# Side-chain changes in a minibinder against a MaoC-like protein

The target was a MaoC-like domain-containing protein from Sneathiella.

Target sequence: MAQKLYYDDIKIGDTFTGATVTVDHDKMLEFAVEFDDQPMHLDASAARAMGLKDIVANGAYTFALNSKSVTKIWQQWHFLPSGLGIEVSFTRPIYAGDVLTGEMEVLSVRPSSNPGRGWLETIFRASNQDGEVAFTTKANFLLLCRPD

Starting binder: GKIRARLIVKNVEDPEELHKLRDLTMALAIAAAWRISGKDYGEKVKETFDYRTNTASLVVPKKHLPKVLAVFERAKKRDGQIELEIEEV

The predicted pose of the binder on its target:
């Protein structure tokens, strides 16, 4: 199907699968050096001293993984940019080599005050290779309604 | 109480540079959020970005201000292009 979905095509309870992403050791370190260079993100011995299995992904890299996965979903929609926020919940450590697959569920739909547009409220749950949720994001997406 | 911490992109006309600085401010906000909640895996922190004002924002309990500053100070390398604002809310 070549056609993107309009707001009108989506209903509460619909689910969408994000792109599978693999946690890359070198990119994880690059993000840590750039954005959050705590010992637990850089040094395995330091991480183990804190009770972690190995170095753990920092928040910036976690969001990059989310964005990469979720992009495959909204590319299927007549998506419009918006200024609404995102709520991230970190539920388990993320380690290099983990394979994350995410599922997005539509929690609500409502027309925008701007004619011809509608809002989706969503939750995205990223699970590792063992089926354990590592993080969730709640977000709103603005979509175009089907033209009259 | 809580504080609101903002990184505001200012004085940037070039669209590509503006895009890069928006990405940077969002990345810093998420990294700060992780310092507050990621280790404890329970405390939720809401971060926002407003395209109209080019502002990344974080609202957190005041006790977490040092964690936020530890990350947000990295924006100071961007002479005059990113402003840091802290206010009690």
């Amino acid at each position: 199907m070549a056609q993107k979905l309009y707001y009108d095509d989506i209903k509460i309870g619909d689910t969408f699968t994000g792109a599978t992403v693999t946690v890359d050791h070198d990119k994880m370190l690059e993000f840590a050096v750039e954005f959050d260079d705590q010992p637990m993100h850089l040094d395995a011995s330091a991480a183990r001293a804190m009770g972690l299995k190995d170095i753990v992904a920092n928040g910036a890299y976690t969001f990059a993984l989310n964005s990469k996965s979720v992009t495959k979903i909204w590319q299927q929609w007549h998506f419009l940019p918006s200024g609404l926020g995102i709520e991230v919940s970190f539920t388990r450590p993320i380690y290099a080599g983990d394979v994350l697959t995410g599922e997005m569920e539509v929690l609500s739909v409502r027309p925008s005050s701007n004619p011809g547009r509608g809002w989706l409220e969503t939750i995205f749950r990223a699970s590792n290779q063992d089926g354990e949720v590592a993080f969730t994001t709640k977000a709103n997406f603005l979509l175009l309604c089907r033209p009259d | 109480g809580k504080i609101r911490a903002r990184l505001i992109v200012k004085n940037v006309e070039d669209p590509e540079e503006l895009h890069k600085l928006r990405d940077l401010t969002m990345a810093l906000a998420i990294a700060a959020a992780w310092r507050i909640s990621g280790k404890d895996y329970g405390e939720k922190v809401k971060e926002t970005f407003d395209y109209r004002t080019n502002t990344a924002s974080l609202v957190v309990p005041k006790k977490h201000l040092p964690k936020v500053l530890a990350v947000f100070e990295r924006a100071k390398k961007r002479d005059g292009q990113i402003e840091l604002e802290i206010e009690e809310v």

All structures, and all judgments of whether a change helped, hurt or preserved binding, were computed rather than measured.

## Trial 1: K44->A

The starting design, the first reference, could not be placed reliably on the target, so the contacts of K44 in its second strand were unknown. With alanine there, it was expected to be a weaker binder. Placement remained uncertain, leaving no contacts to explain why.

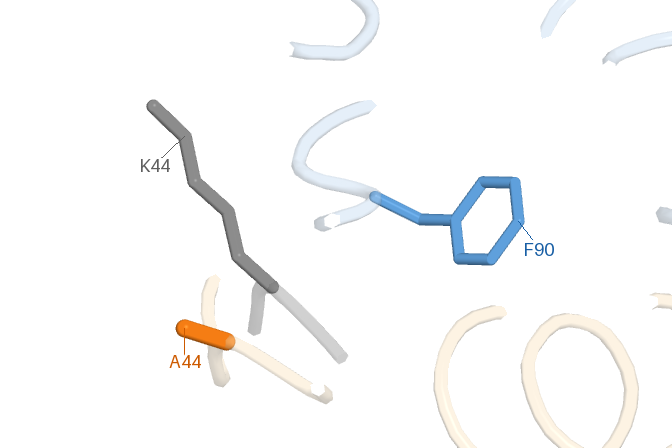
K44->A near target F90, with the old binder overlaid on the new pose, the old side chain gray, the new one orange and target residues blue. Each close-up shows one of several predicted models, with close polar atoms joined by dashes; the text goes by what most predictions agree on, which may be fewer bonds.

## Trial 2: A27->I

Binder A27, in the first helix and also without known partners, became isoleucine. The prediction was for a weaker binder, again with no dependable pose. The bulkier, branched side chain may have fitted this helical site poorly.

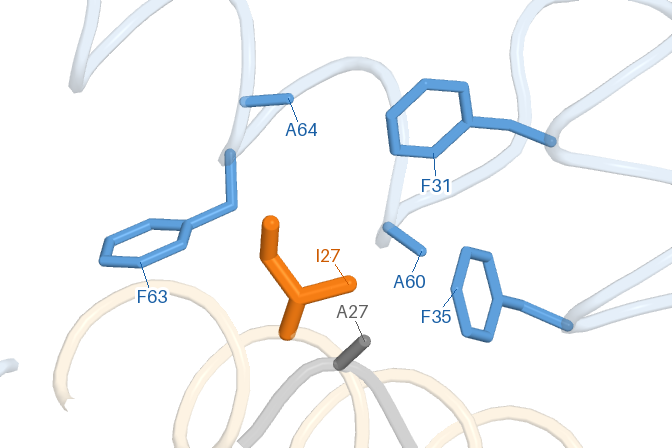
A27->I with target F31, F35, A60, F63 and A64.

## Trial 3: D40->P

Proline replaced binder D40, a loop residue whose contacts were undetermined. This design was expected to be a far stronger binder and became the reference. It took a well-defined pose, with P40 against target M40, M50 and L52. This nonpolar patch probably suited proline better than a charged aspartate, and the ring may also have stiffened the loop.

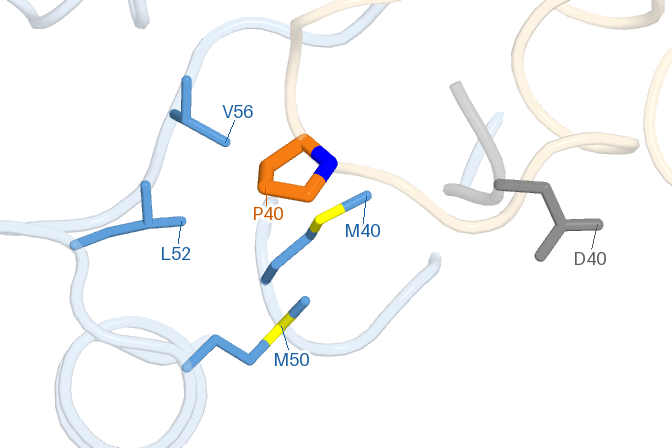
D40->P with target M40, M50, L52 and V56, the old binder overlaid on the new pose.

## Trial 4: L24->I

In the binder's first helix, L24 rested against target F35. Its isomer isoleucine was expected to give a much weaker binder. I24 still met F35, while elsewhere the binder gained contact with target G59 and E34, and its D23 and P40 left target S67 and M50. Branching next to the backbone may have shifted the helix, though the contacts hardly explained so large a drop.

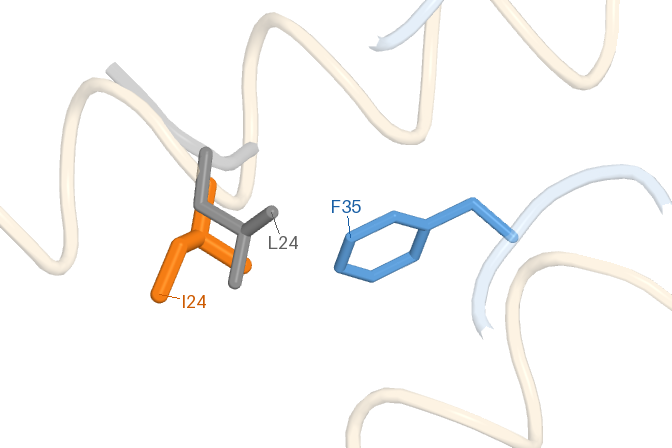
L24->I beside target F35.

## Trial 5: Y41->L

Binder loop residue Y41, lying across target F90, T91, R92 and P93, became leucine. A weaker binder was predicted. L41 reached only R92 and P93, and binder E43 lost a backbone hydrogen bond to target F90. The broad aromatic ring probably covered this surface better and steadied the adjoining strand.

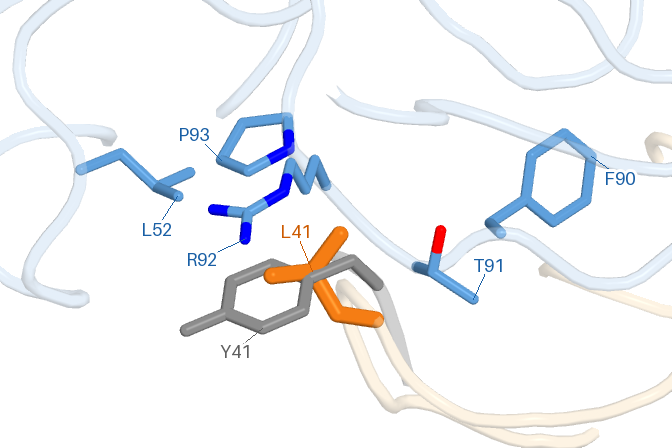
Y41->L with target L52 and F90 through P93.

## Trial 6: K46->E

Glutamate replaced K46, a residue in the binder's second strand that formed a salt bridge with target E87. The variant was expected to be a far weaker binder. It no longer had a reliable pose, plausibly because an attraction had become a repulsion between two acids.

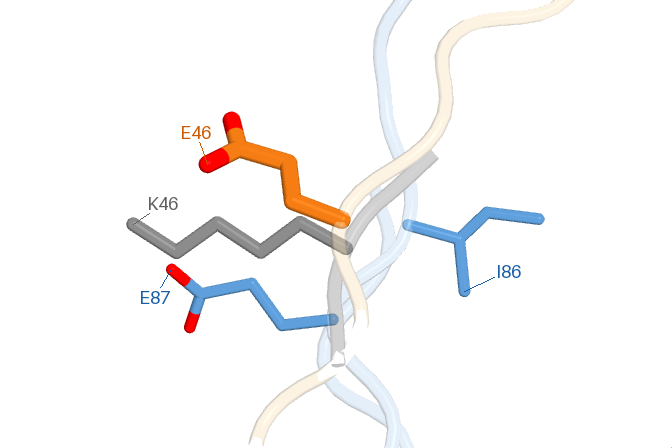
K46->E with target I86 and E87.

## Trial 7: A31->T

A31, which touched target A60 from the binder's first helix, became threonine. The computation pointed to a weaker binder. T31 met target D36 and hydrogen-bonded to the backbone of A60, but binder D23 and P40 lost target S67 and M50. Accommodating threonine, which branches at its beta carbon, may have disturbed packing elsewhere.

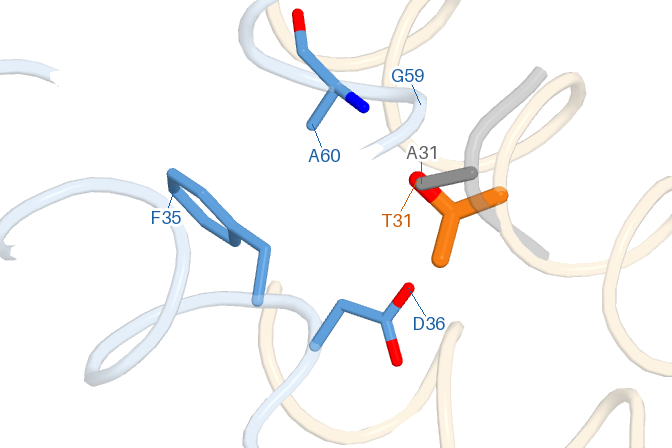
A31->T with target F35, D36, G59 and A60.

## Trial 8: Y41->T, F49->L and V71->L

Three binder residues changed together. Y41 had covered target F90 through P93, F49 in the second strand had paired its backbone with target L84, and V71 in the second helix had grazed target F35. The combination was expected to be a much weaker binder. Its placement was uncertain. Losing the Y41 ring probably contributed, given trial 5, but the three effects could not be separated.

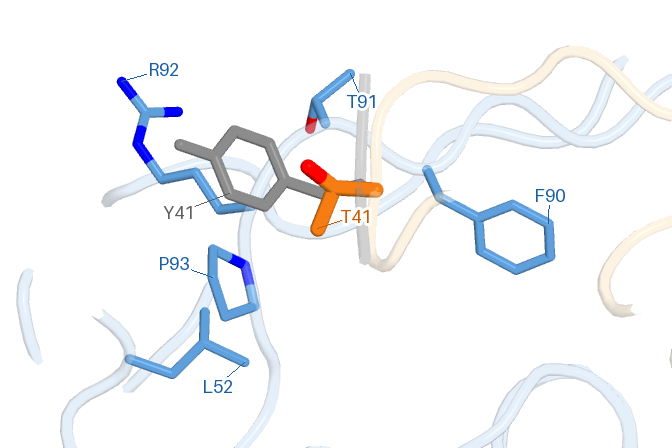
Y41->T with target L52 and F90 through P93.

## Trial 9: R35->V

From the binder's first helix, R35 made salt bridges to target D36 and D37 and leaned on Q38. With valine instead, the design was predicted to be a weaker binder. V35 only brushed D36 and Q38, suggesting that this acidic loop called for a long, positive side chain.

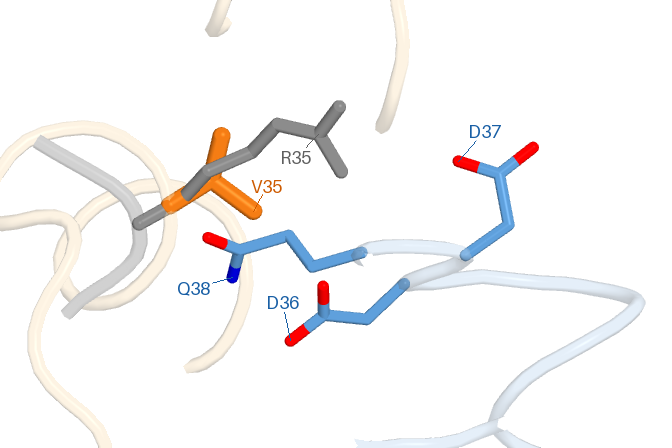
R35->V with target D36, D37 and Q38.

## Trial 10: W34->E

Binder W34, in the first helix, lay against target N58, G59 and F90. Glutamate was expected to make a stronger binder, and it joined P40 in the reference. The new side chain touched target G59 and hydrogen-bonded to the backbone of G59 and A60. Binder P40 traded target M50 for V56, and binder R35 left target Q38. A carboxylate readily accepts hydrogen bonds, which may have outweighed the nearby negative charge of target D36.

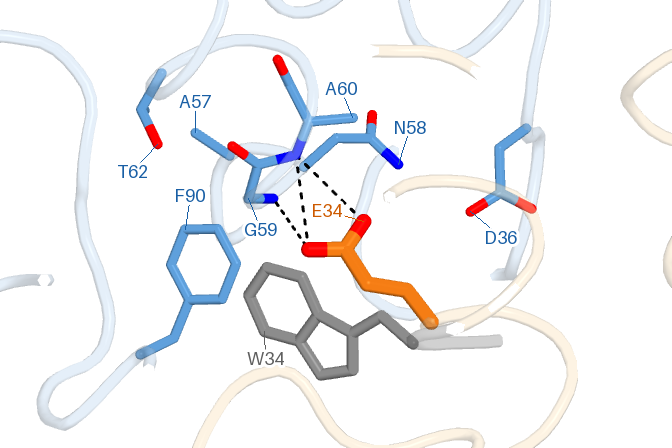
W34->E with target D36, N58, G59, A60 and F90.

## Trial 11: M26->E, E34->R and R35->N

These changes all fell in the binder's first helix, where M26 touched target F63 and I86, E34 bonded to the target backbone, and R35 paired with target D36 and D37. A far weaker binder was expected. E26 kept only F63, R34 lay on target F90, and N35 hydrogen-bonded to target Q38. Binder P40 also lost target M40 and L52. The missing salt bridges and backbone bonds, and a charge beside nonpolar residues, could all have contributed.

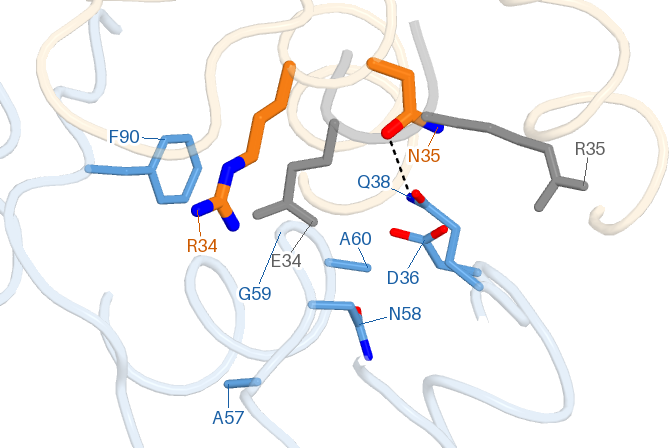
E34->R and R35->N with target D36, Q38, G59, A60 and F90.

## Trial 12: D23->V, E43->F and E47->F

Three binder acids became nonpolar. D23 in the first helix had touched target S67. In the second strand, E43 had skimmed target V88 through F90, and E47 had met target I86 through packing and a backbone hydrogen bond. The result was expected to be a stronger binder, and all three changes entered the reference.

V23 touched target A64 and S67, F43 gained packing and a backbone bond with target F90, and F47 added target V88. Binder E34 now bonded to target Q38 and H41 instead of the backbone. Better coverage of nonpolar surface was a likely reason, though no single change could be credited.

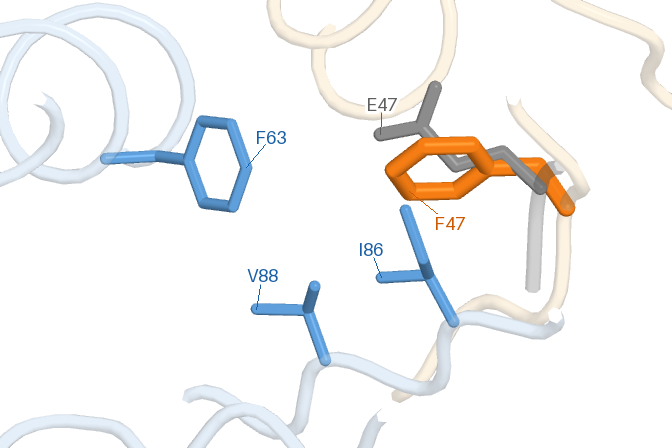
E47->F with target F63, I86 and V88.

## Trial 13: R74->H

R74, in the binder's second helix, bonded to the backbone of target E34, touched F35 and formed a salt bridge with D37. Histidine was predicted to give an equally good binder, and the reference kept arginine. H74 lost the salt bridge but retained the other contacts and added packing against target E34, so the bridge appeared dispensable.

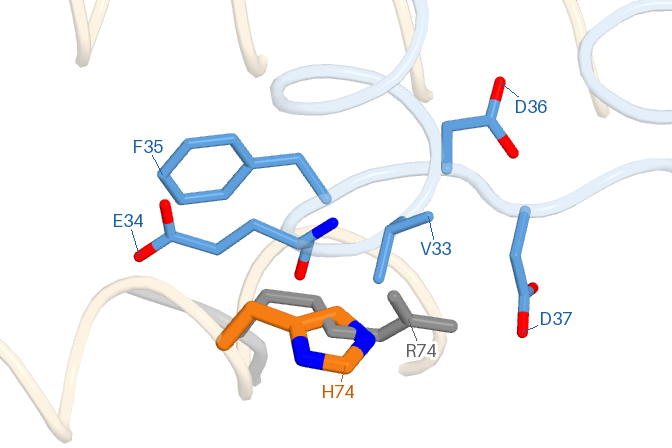
R74->H with target V33 through D37.

## Trial 14: V23->I

Binder V23, against target A64 and S67, grew by one carbon to isoleucine. The variant was expected to be neither a stronger nor a weaker binder, so valine stayed. I23 kept both partners, while binder H19 gained target T71 and binder F47 lost target V88. Either nonpolar side chain seemed to fit.

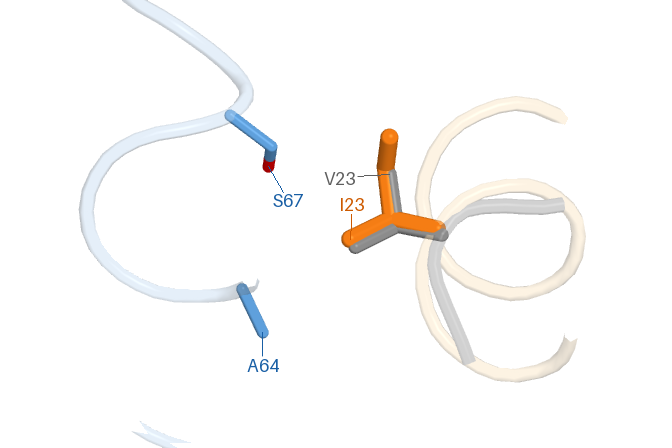
V23->I with target A64 and S67.

## Trial 15: E34->H, Y41->V and F47->Y

In the reference, binder E34 bonded to target Q38 and H41, Y41 covered target L52, F90, R92 and P93, and F47 met target I86 and V88. Changing all three was expected to yield a weaker binder. H34 touched target M40 without those hydrogen bonds, V41 lost L52 and F90 while gaining T91, and Y47 lost V88. The salt bridge from binder K44 to target E87 also disappeared. Any of these losses might have mattered.

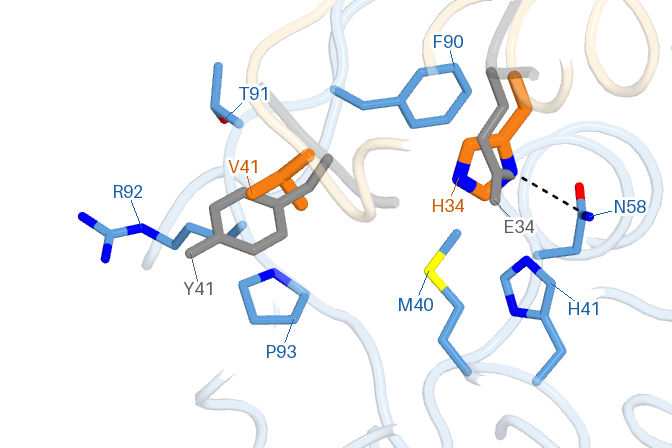
E34->H and Y41->V with target M40, H41, N58 and F90 through P93.

## Trial 16: A31->N

Binder A31, by now resting on target D36, became asparagine. Predicted binding was essentially unchanged, and alanine was retained. N31 had the same partner. Its tolerance suggested that threonine's earlier cost came from shape more than size, although the reference had changed in between.

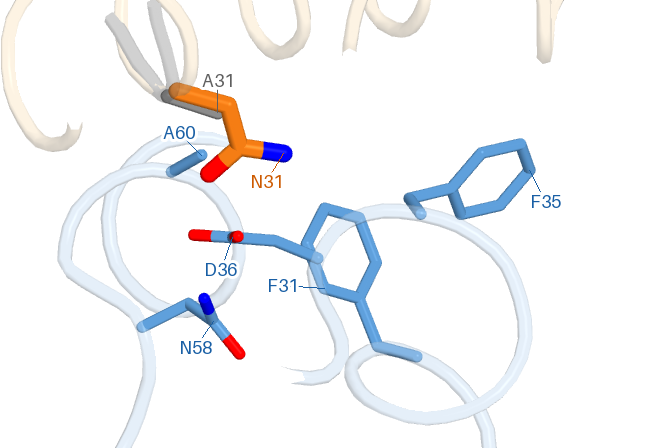
A31->N with target F31, F35, D36, N58 and A60.

## Trial 17: D50->S

Serine replaced D50, which sat against target G83 at the end of the binder's second strand. A comparable binder was expected, and the reference stood. S50 only grazed target S82 and G83, and binder R52 left target P81 and S82, implying that these contacts contributed little.

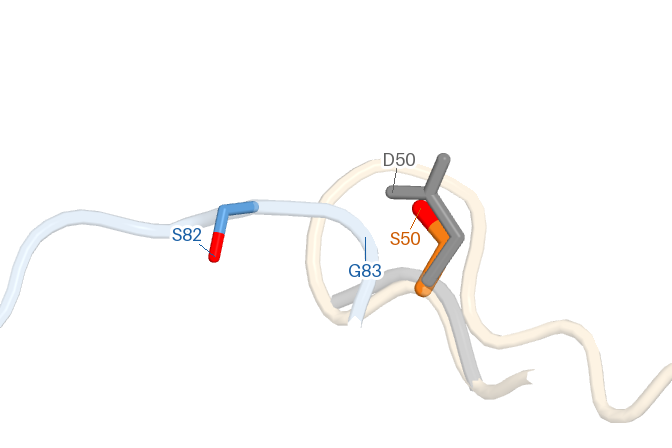
D50->S with target S82 and G83.

## The final design

The best design carried D23->V, W34->E, D40->P, E43->F and E47->F, and was expected to be a far stronger binder than the start.

Final binder: GKIRARLIVKNVEDPEELHKLRVLTMALAIAAAERISGKPYGFKVKFTFDYRTNTASLVVPKKHLPKVLAVFERAKKRDGQIELEIEEV

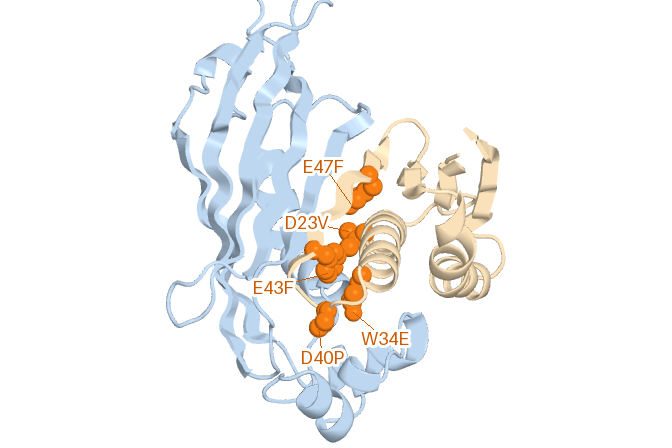
The final complex, with the target pale blue, the binder pale orange and side chains that differ from the start as orange spheres.

## What this target wants from a binder

The predictions favored a binder strand, positions 42 to 49, pairing its backbone with target L84 through F90, alongside a helix covering target F35, A60 and F63. In the binder's connecting loop, they preferred proline at 40 against the methionine patch and tyrosine at 41 over target F90, R92 and P93. Nonpolar residues at binder 23, 43 and 47 were favored as a group over acids.

Polar preferences were local: arginine at binder 35 for target D36 and D37, lysine at 44 and 46 near target E87, and a hydrogen-bonding glutamate at 34. In the binder, the predictions argued against an acid at 46, smaller side chains at 35 or 41, and beta-branched residues at 24, 27 or 31. Positions 50 and 74 tolerated the alternatives tried.